# Fitting a helical minibinder to a patch of loops

How does a small helical protein grip a surface made of loops, where greasy rings lie beside serines and exposed backbone? The rings invite nonpolar cover, while the polar groups need hydrogen-bond partners to replace any water they lose. This is the problem posed by our target, an LGFP repeat-containing protein from Rhodococcus. Every structure and binding outcome here is computed, and none is measured.

Target sequence: MGTVTAAAAPAPGPVHVQAADCKGYWPSPYQVCGEIKDLYDSLGGPSSSLSFPKGNEVTNPDGSKRQEFLGGAIVWTAATGAYVE

Starting binder, 65 residues: FKEKFIKIGKKYGAPDSMIDAVIEVASRALANMGIESPAEFSRRVQEIANLWIEWLKQNGYPPND

Here is the predicted structure of the unmutated complex.
């Protein structure tokens, strides 16, 4: 029985936090990304009252983001996170 | 409303299976939107149809031979 001192190279998990993680919601050609996507999916995505995205996320000059859906909109700010407008 | 999606699919050369799929996802989305009037229903149907038309155009429909 040999002594094995494994130098456990830490597996490079995703060490980079993905700033945008985007998903398509066919038949809409628009993607929903990041924290807006997380909220949208938690509501049920296209099965929610928001329905399908009707445009891509818009980033405002102050850094806030807004995405319109057929049934409403989701806003994201650094102070609040994502919320249904 | 299904006839609208069939007509669009035929216009853009979409396969029958895609036409069936869009009818199904549109039906489910419309059922969940809390639509309160026939005018709103017609508007929401057209909105979904427009999204699909834009998708088709961006994804090579009608296909080139």
């Amino acid at each position: 029985m040999g002594t094995v001192t494994a130098a456990a190279a830490p597996a490079p998990g995703p060490v980079h936090v993905q700033a945008a993680d985007c998903k398509g919601y066919w038949p809409s050609p628009y993607q929903v990304c990041g924290e807006i996507k997380d909220l949208y999916d938690s509501l049920g995505g296209p099965s929610s009252s928001l329905s399908f995205p009707k445009g891509n996320e818009v980033t405002n000059p102050d850094g806030s983001k807004r995405q319109e859906f057929l049934g409403g909109a989701i806003v994201w700010t650094a102070a609040t996170g994502a919320y249904v407008e | 409303f299904k006839e609208k999606f069939i007509k669009i699919g035929k216009k853009y050369g979409a396969p029958d299976s895609m036409i069936d799929a869009v009818i199904e996802v549109a039906s489910r989305a419309l059922a969940n939107m809390g639509i309160e009037s026939p005018a709103e229903f017609s508007r929401r149907v057209q909105e979904i149809a427009n999204l699909w038309i834009e998708w088709l155009k961006q994804n090579g429909y009608p296909p080139n031979d």

The binder presents its second and third helices. Its Met18, Ala21, Val22, Val25, Trp52 and Trp55 gather around target Trp26, while its Val25, Ala29 and Ile48 meet target Phe52. Binder Leu51 spans target Ser28, Pro29, Tyr30 and Leu70, and binder Asn32 and Arg44 hydrogen-bond to the target backbone at Ser47 and Leu70, respectively.

Each mutant carries swaps in the best binder so far, called the reference, and is compared with it by computational prediction.

## Mutant 1

What happens when V22L+E47V+I48V enlarges one side chain on helix 2 and shortens two on helix 3? The mutant ranks far lower than the start. Binder Leu22 still meets target Trp26 and Pro27, and Val47 still meets target Leu70, but Val48 loses the isoleucine's contact with target Phe52. That gap may matter, although the three swaps cannot be judged separately.

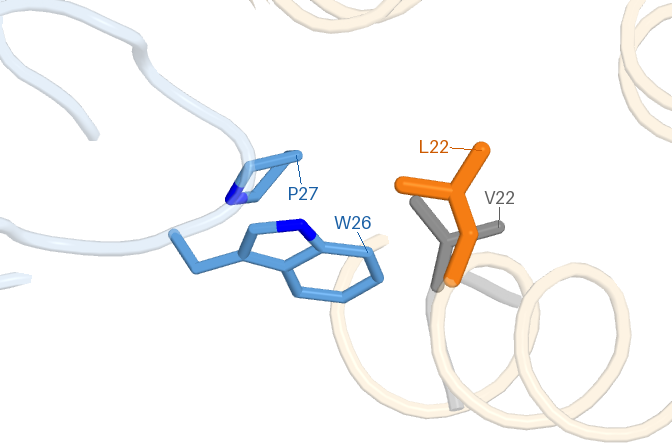
V22L beside target Trp26 and Pro27, with the old side chain gray, the new one orange and target residues blue. Only one of the repeated predictions is pictured each time, with dashes for its possible hydrogen bonds; a bond that most other predictions lack is treated as absent in the text.

## Mutant 2

How does K7R+V25R+E54I fare, with a charge placed among the target's rings? It is predicted to be advantageous and becomes the reference. Binder Arg25 gives up target Phe52 but lies against target Trp26 and hydrogen-bonds to its backbone, a double role that suits a long stem with a polar tip. Binder Ile54 settles onto target Pro29, which glutamate only grazed, while Arg7 on helix 1 has no lasting contact. Either new interaction could contribute.

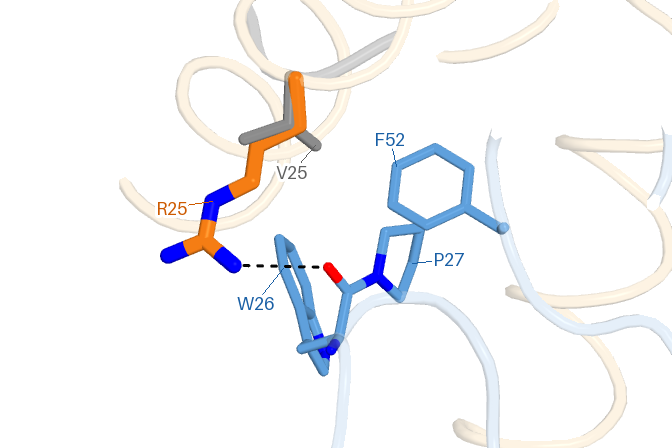
V25R with target Trp26, Pro27 and Phe52.

## Mutant 3

Now take A21L+A29T+M33H, all on helix 2: which way does it go? It ranks lower. Binder Leu21 keeps target Trp26, Thr29 adds target Pro46, and His33 trades target Leu70 for backbone hydrogen bonds at Pro46 and Ser48. Meanwhile binder Asn32 and Arg44 lose their bonds to the target backbone, though both find other contacts. New hydrogen bonds may not repay the disturbance of existing ones.

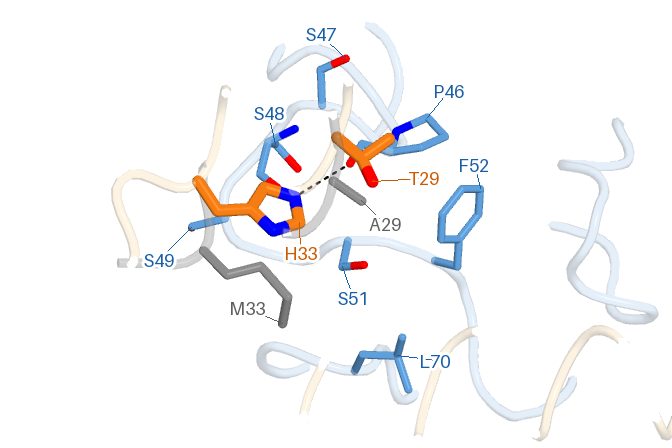
M33H and A29T with target Pro46 through Ser49, Ser51, Phe52 and Leu70.

## Mutant 4

What should we expect of R25Y+M33L+L51V? These swaps are predicted to diminish binding. Binder Tyr25 touches target Trp26 and Pro27 without arginine's hydrogen bond. Binder Leu33 exchanges target Ser51 and Leu70 for Ser49, and Val51 retains only target Ser28. Valine seems too short to bridge the loops as leucine does.

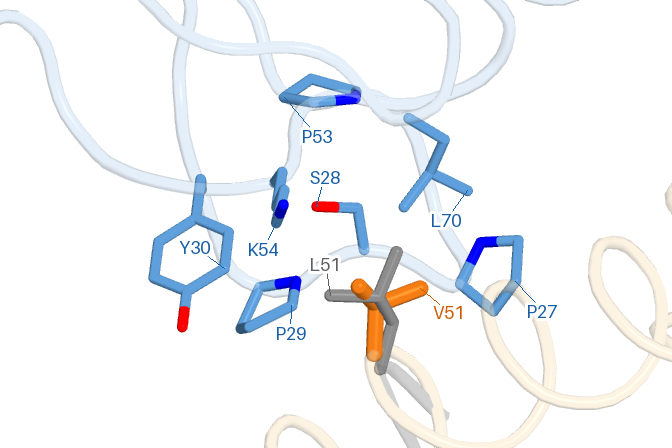
L51V with target Pro27 through Tyr30, Pro53, Lys54 and Leu70.

## Mutant 5

Where does R25L+I48V+I54M land, with every new side chain nonpolar? It ranks below the reference. Binder Val48 keeps target Phe52 this time, and Met54 reaches target Tyr30 as well as Pro29. Binder Leu25 stays against target Trp26, but its side chain cannot hydrogen-bond, which is the most visible loss and a possible cause.

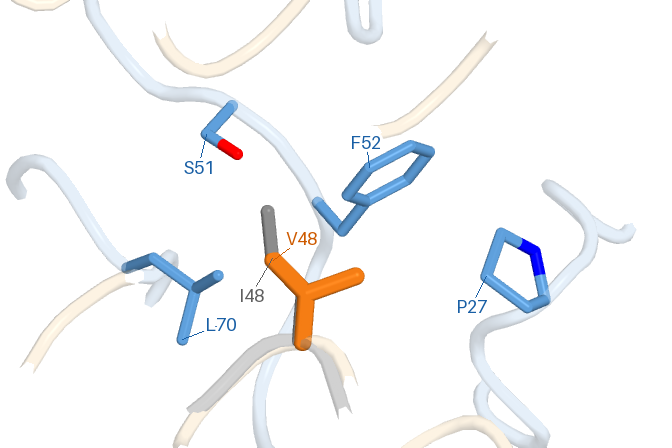
I48V with target Pro27, Ser51, Phe52 and Leu70.

## Mutant 6

And if V22W+R25F+W55F puts a new set of rings on the binder? The combination is predicted to be severely damaging. No reliable bound arrangement emerges, so the new contacts are unknown. In the reference all three positions touch target Trp26, and replacing a compact valine with tryptophan might overcrowd that cluster.

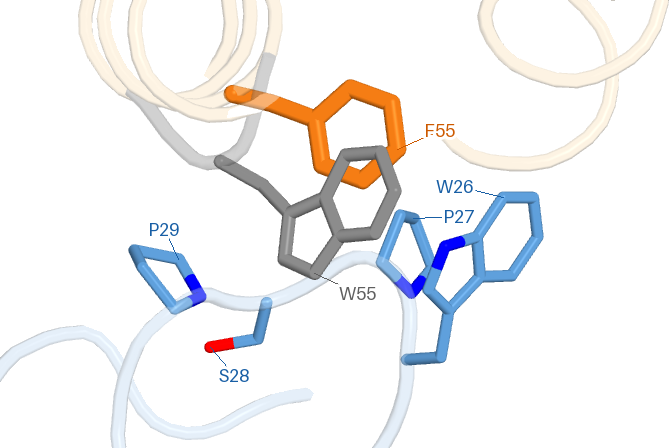
W55F with target Trp26, Pro27, Ser28 and Pro29.

## Mutant 7

How does the site respond to N32T+I48M+L51F? This mutant ranks far lower, and its placement on the target is uncertain. The replaced residues supplied a backbone bond at target Ser47, contact with target Phe52 and a bridge between loops. Altering reach and shape at all three may be more than the fit can absorb.

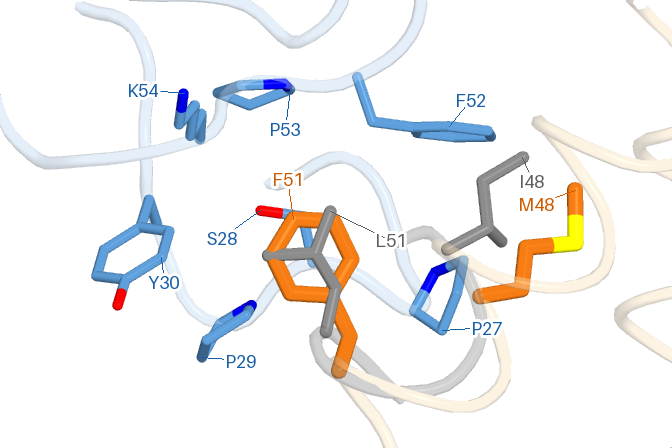
L51F and I48M with target Pro27 through Tyr30 and Phe52 through Lys54.

## Mutant 8

What comes of R25V+N32K+N50D, which restores the starting valine? Predicted binding diminishes. Binder Val25 regains target Phe52 but forfeits the backbone bond at Trp26, and binder Lys32 touches target Ser47 without bonding to it. Binder position 50 stays out of steady contact. The two missing hydrogen bonds offer a plausible explanation.

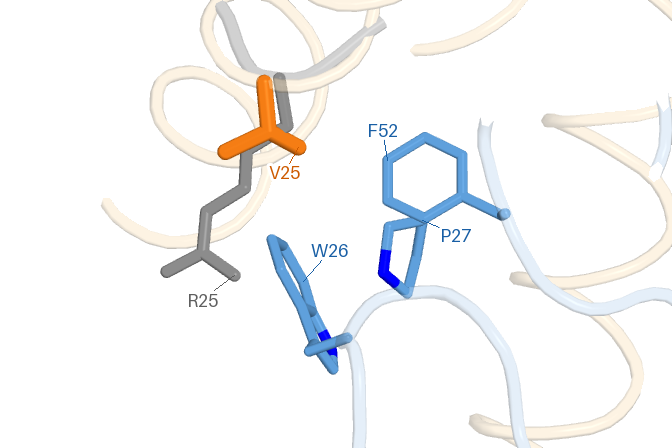
R25V with target Trp26, Pro27 and Phe52.

## Mutant 9

Suppose A29L+N32G+L51V adds bulk at one position and removes it at two: what then? The result ranks far below the reference. Binder Leu29 adds target Pro46, Gly32 loses the bond to target Ser47, and Val51 leaves target Pro29, Tyr30 and Leu70 for Pro27 and Phe52. Binder Met33 and Arg44 also change partners, suggesting that the interface shifts into a poorer fit.

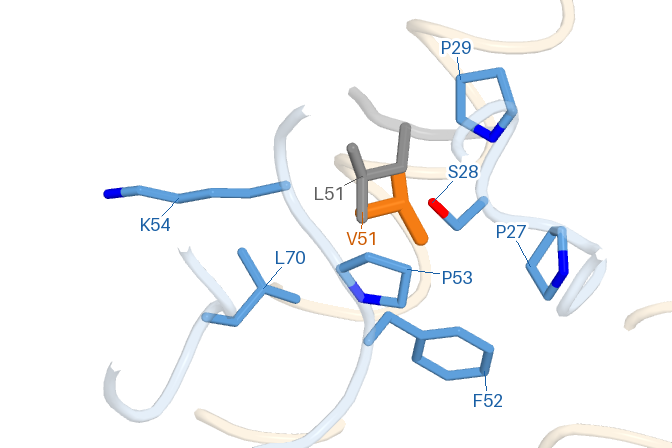
L51V with target Pro27 through Pro29, Phe52 through Lys54, and Leu70.

## Mutant 10

What is the net effect of A29S+R44M+E47D, which adds a hydroxyl and removes a positive charge? It is predicted to be damaging. Binder Ser29 gains hydrogen bonds to target Ser51 and the Pro46 backbone. At target Leu70, however, binder Met44 and Asp47 merely make contact, arginine's backbone bond is gone, and binder Met33 lets go. Those losses may outweigh the serine's gains.

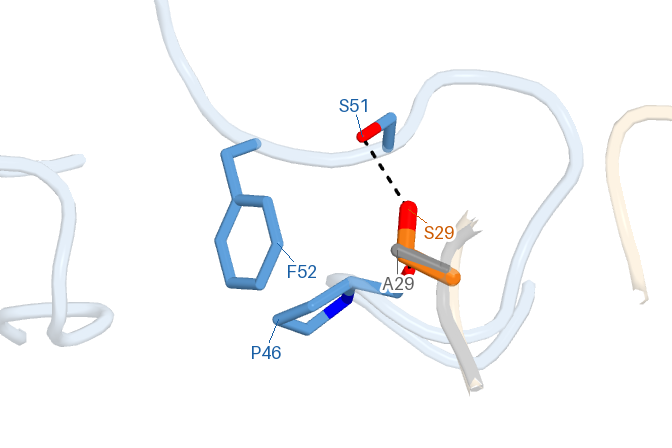
A29S with target Pro46, Ser51 and Phe52.

## Mutant 11

How does helix 2 do with the polar trio M18Q+R25S+M33E? The mutant ranks lower. Binder Gln18 keeps target Trp26, but little Ser25 hardly reaches it. Binder Glu33 hydrogen-bonds to target Ser51 while abandoning Leu70, and binder Asn32 loses its backbone bond. One new polar link seems poor compensation for lost cover and lost bonds.

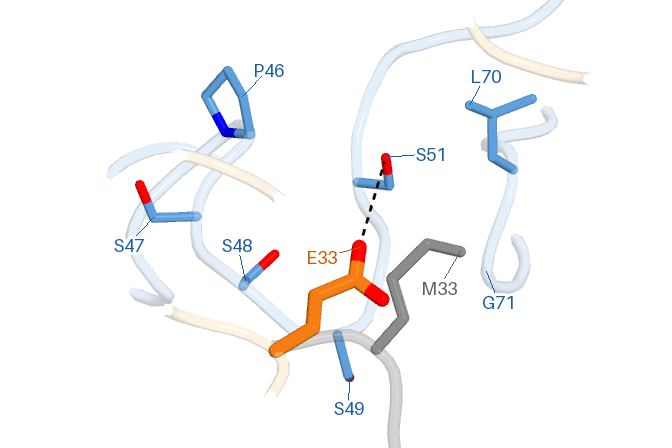
M33E with target Pro46 through Ser49, Ser51, Leu70 and Gly71.

## Mutant 12

What do two larger nonpolar side chains bring in A21M+I48F+Q58N? The set is predicted to diminish binding. Binder Met21 remains on target Trp26, and Asn58 still just brushes target Pro29. Binder Phe48 extends from target Phe52 to Pro27 and Leu70, but binder Trp52 loses target Trp26. The added bulk may displace a useful neighbor.

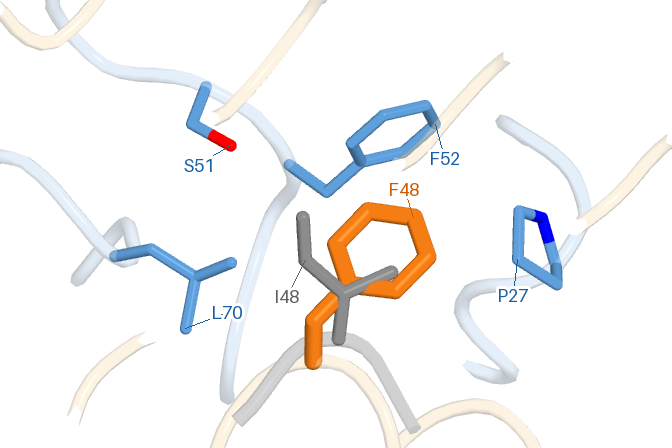
I48F with target Pro27, Ser51, Phe52 and Leu70.

## Mutant 13

Where would you place M18Q+A29V+Q58A? It ranks much lower. Binder Gln18 still meets target Trp26, Val29 adds target Pro46 to Phe52, and Ala58 loses a glancing touch on target Pro29. The contacts do not explain so large a drop, though crowding at binder position 29 or polarity at 18 could play a part.

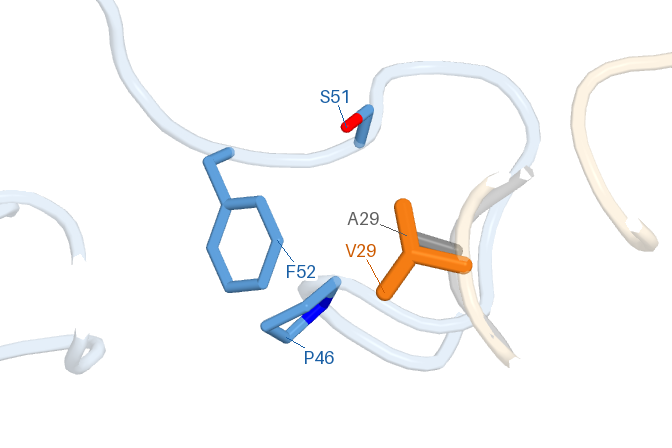
A29V with target Pro46, Ser51 and Phe52.

## Mutant 14

What follows when V22L+R44T+E47A takes two charges off helix 3 and enlarges a valine? The swaps are predicted to be damaging. Binder Leu22 keeps valine's partners, but Thr44 loses the backbone bond at target Leu70 and Ala47 only skims that residue. Binder Ile48 picks up contact with it, apparently without making up the difference.

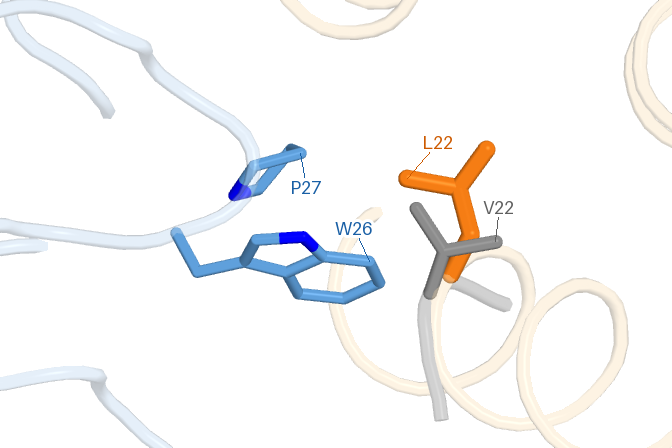
V22L with target Trp26 and Pro27.

## Mutant 15

What about F1M+E24R+Q58K, all outside the heart of the interface? It is predicted to boost binding greatly and becomes the reference. None of the new residues touches the target steadily, and binder Gln58 had only brushed target Pro29, so contacts do not account for the gain. The binder becomes more positive, which might alter long-range attraction or its own fold, but that is conjecture.

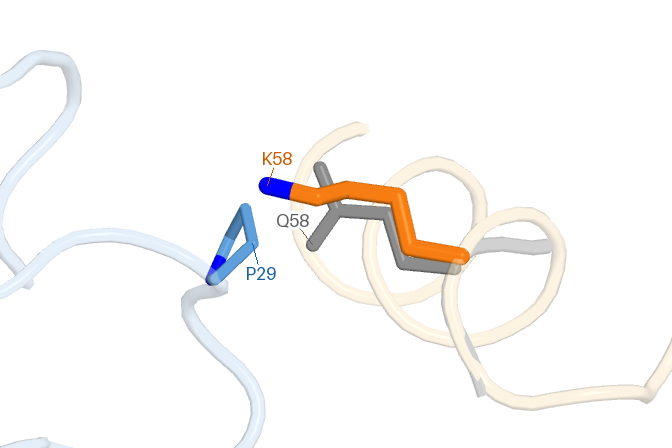
Q58K with target Pro29.

## Mutant 16

How does a further rearrangement of charge, R28K+N32D+E47K, compare? It ranks far below the new reference. Binder Lys28 loses a faint touch on target Ser47, and Asp32 bonds to that serine but no longer to its backbone. Binder Lys47 stays on target Leu70, while binder Met33 and Arg44 lose their links there. Repulsion between Lys47 and Arg44, one helical turn apart, could be involved.

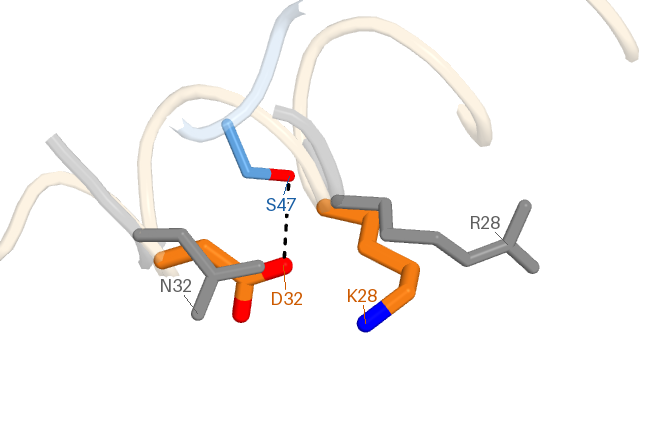
N32D and R28K with target Ser47, the old binder overlaid on the new pose.

## Mutant 17

Which way does R25V+R28D+I48M move the prediction? Modelled binding diminishes sharply. Binder Val25 now touches target Phe52 instead of Trp26, Asp28 has no stable partner, and Met48 leaves target Phe52 for Leu70. Disturbing the cover of both aromatic residues probably contributes, as may the loss of positive charge.

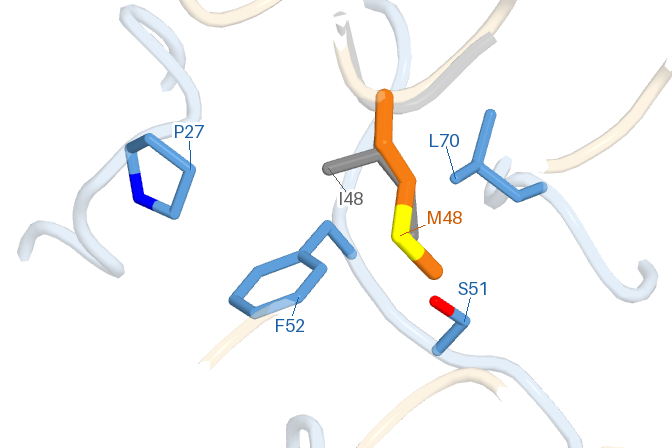
I48M with target Pro27, Ser51, Phe52 and Leu70.

## Mutant 18

What happens with E36K+A39D+I54E, which brings back a starting glutamate? It is predicted to be tolerated, ranking about level, and the reference stays. Binder positions 36, in a loop, and 39, on helix 3, have no steady target contact, while Glu54 only grazes target Pro29. This hints that isoleucine's closer fit there is dispensable, unless the other swaps compensate.

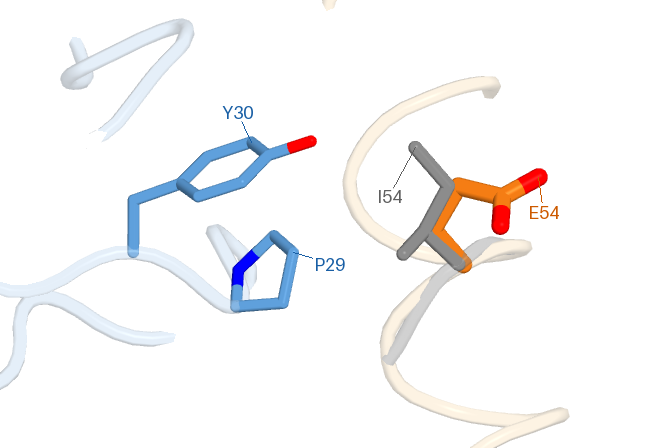
I54E with target Pro29 and Tyr30.

## Mutant 19

And R25H+R44V+L51R, which removes two arginines and introduces another? It is predicted to be highly damaging, and no trustworthy complex emerges. The old arginines bonded to the target backbone at Trp26 and Leu70, and binder Leu51 lay among target Ser28, Pro29, Tyr30, Lys54 and Leu70. A positive charge may sit badly on that partly nonpolar patch beside a lysine.

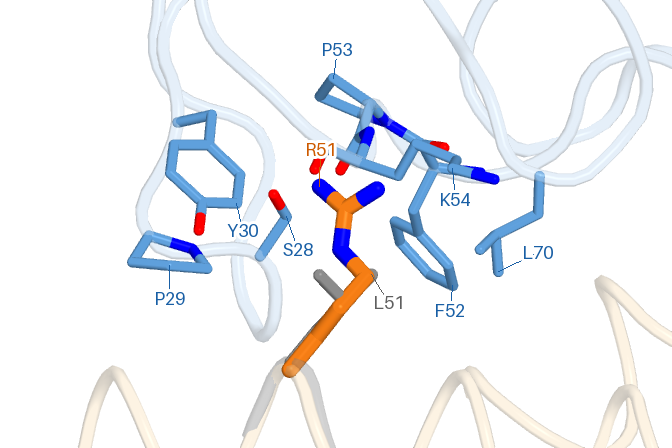
L51R with target Ser28 through Tyr30, Phe52 through Lys54, and Leu70, the mutant overlaid on the earlier design's pose.

## What this target wants

The best design is mutant 15, which carries K7R+V25R+E54I and F1M+E24R+Q58K. It ranks far higher than the start, and its interface is predicted with confidence.

Final binder: MKEKFIRIGKKYGAPDSMIDAVIRRASRALANMGIESPAEFSRRVQEIANLWIIWLKKNGYPPND

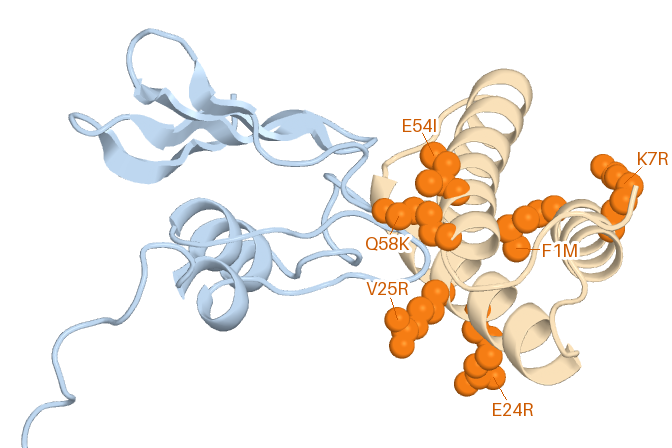
The final complex, with the target pale blue, the binder pale orange and side chains that differ from the start as orange spheres.

Because swaps always come in threes, preferences at single positions are inferences. The predictions favor fitted nonpolar cover: binder Met18, Ala21, Val22, Trp52 and Trp55 around target Trp26, small Ala29 and branched Ile48 against target Phe52, flexible Met33 beside target Leu70, and Leu51 bridging the target's loops.

They also favor polar side chains that reach the target backbone, with binder Arg25, Asn32 and Arg44 bonding to target Trp26, Ser47 and Leu70, respectively. Extra positive charge outside the contact surface accompanies the largest gain, for reasons that remain unclear.

The predictions disfavor combinations that remove those backbone bonds, enlarge binder Val22 or Ala29, or reshape binder Met33, Ile48 or Leu51. On these loops, an added contact seems a poor bargain when it unseats the ones around it.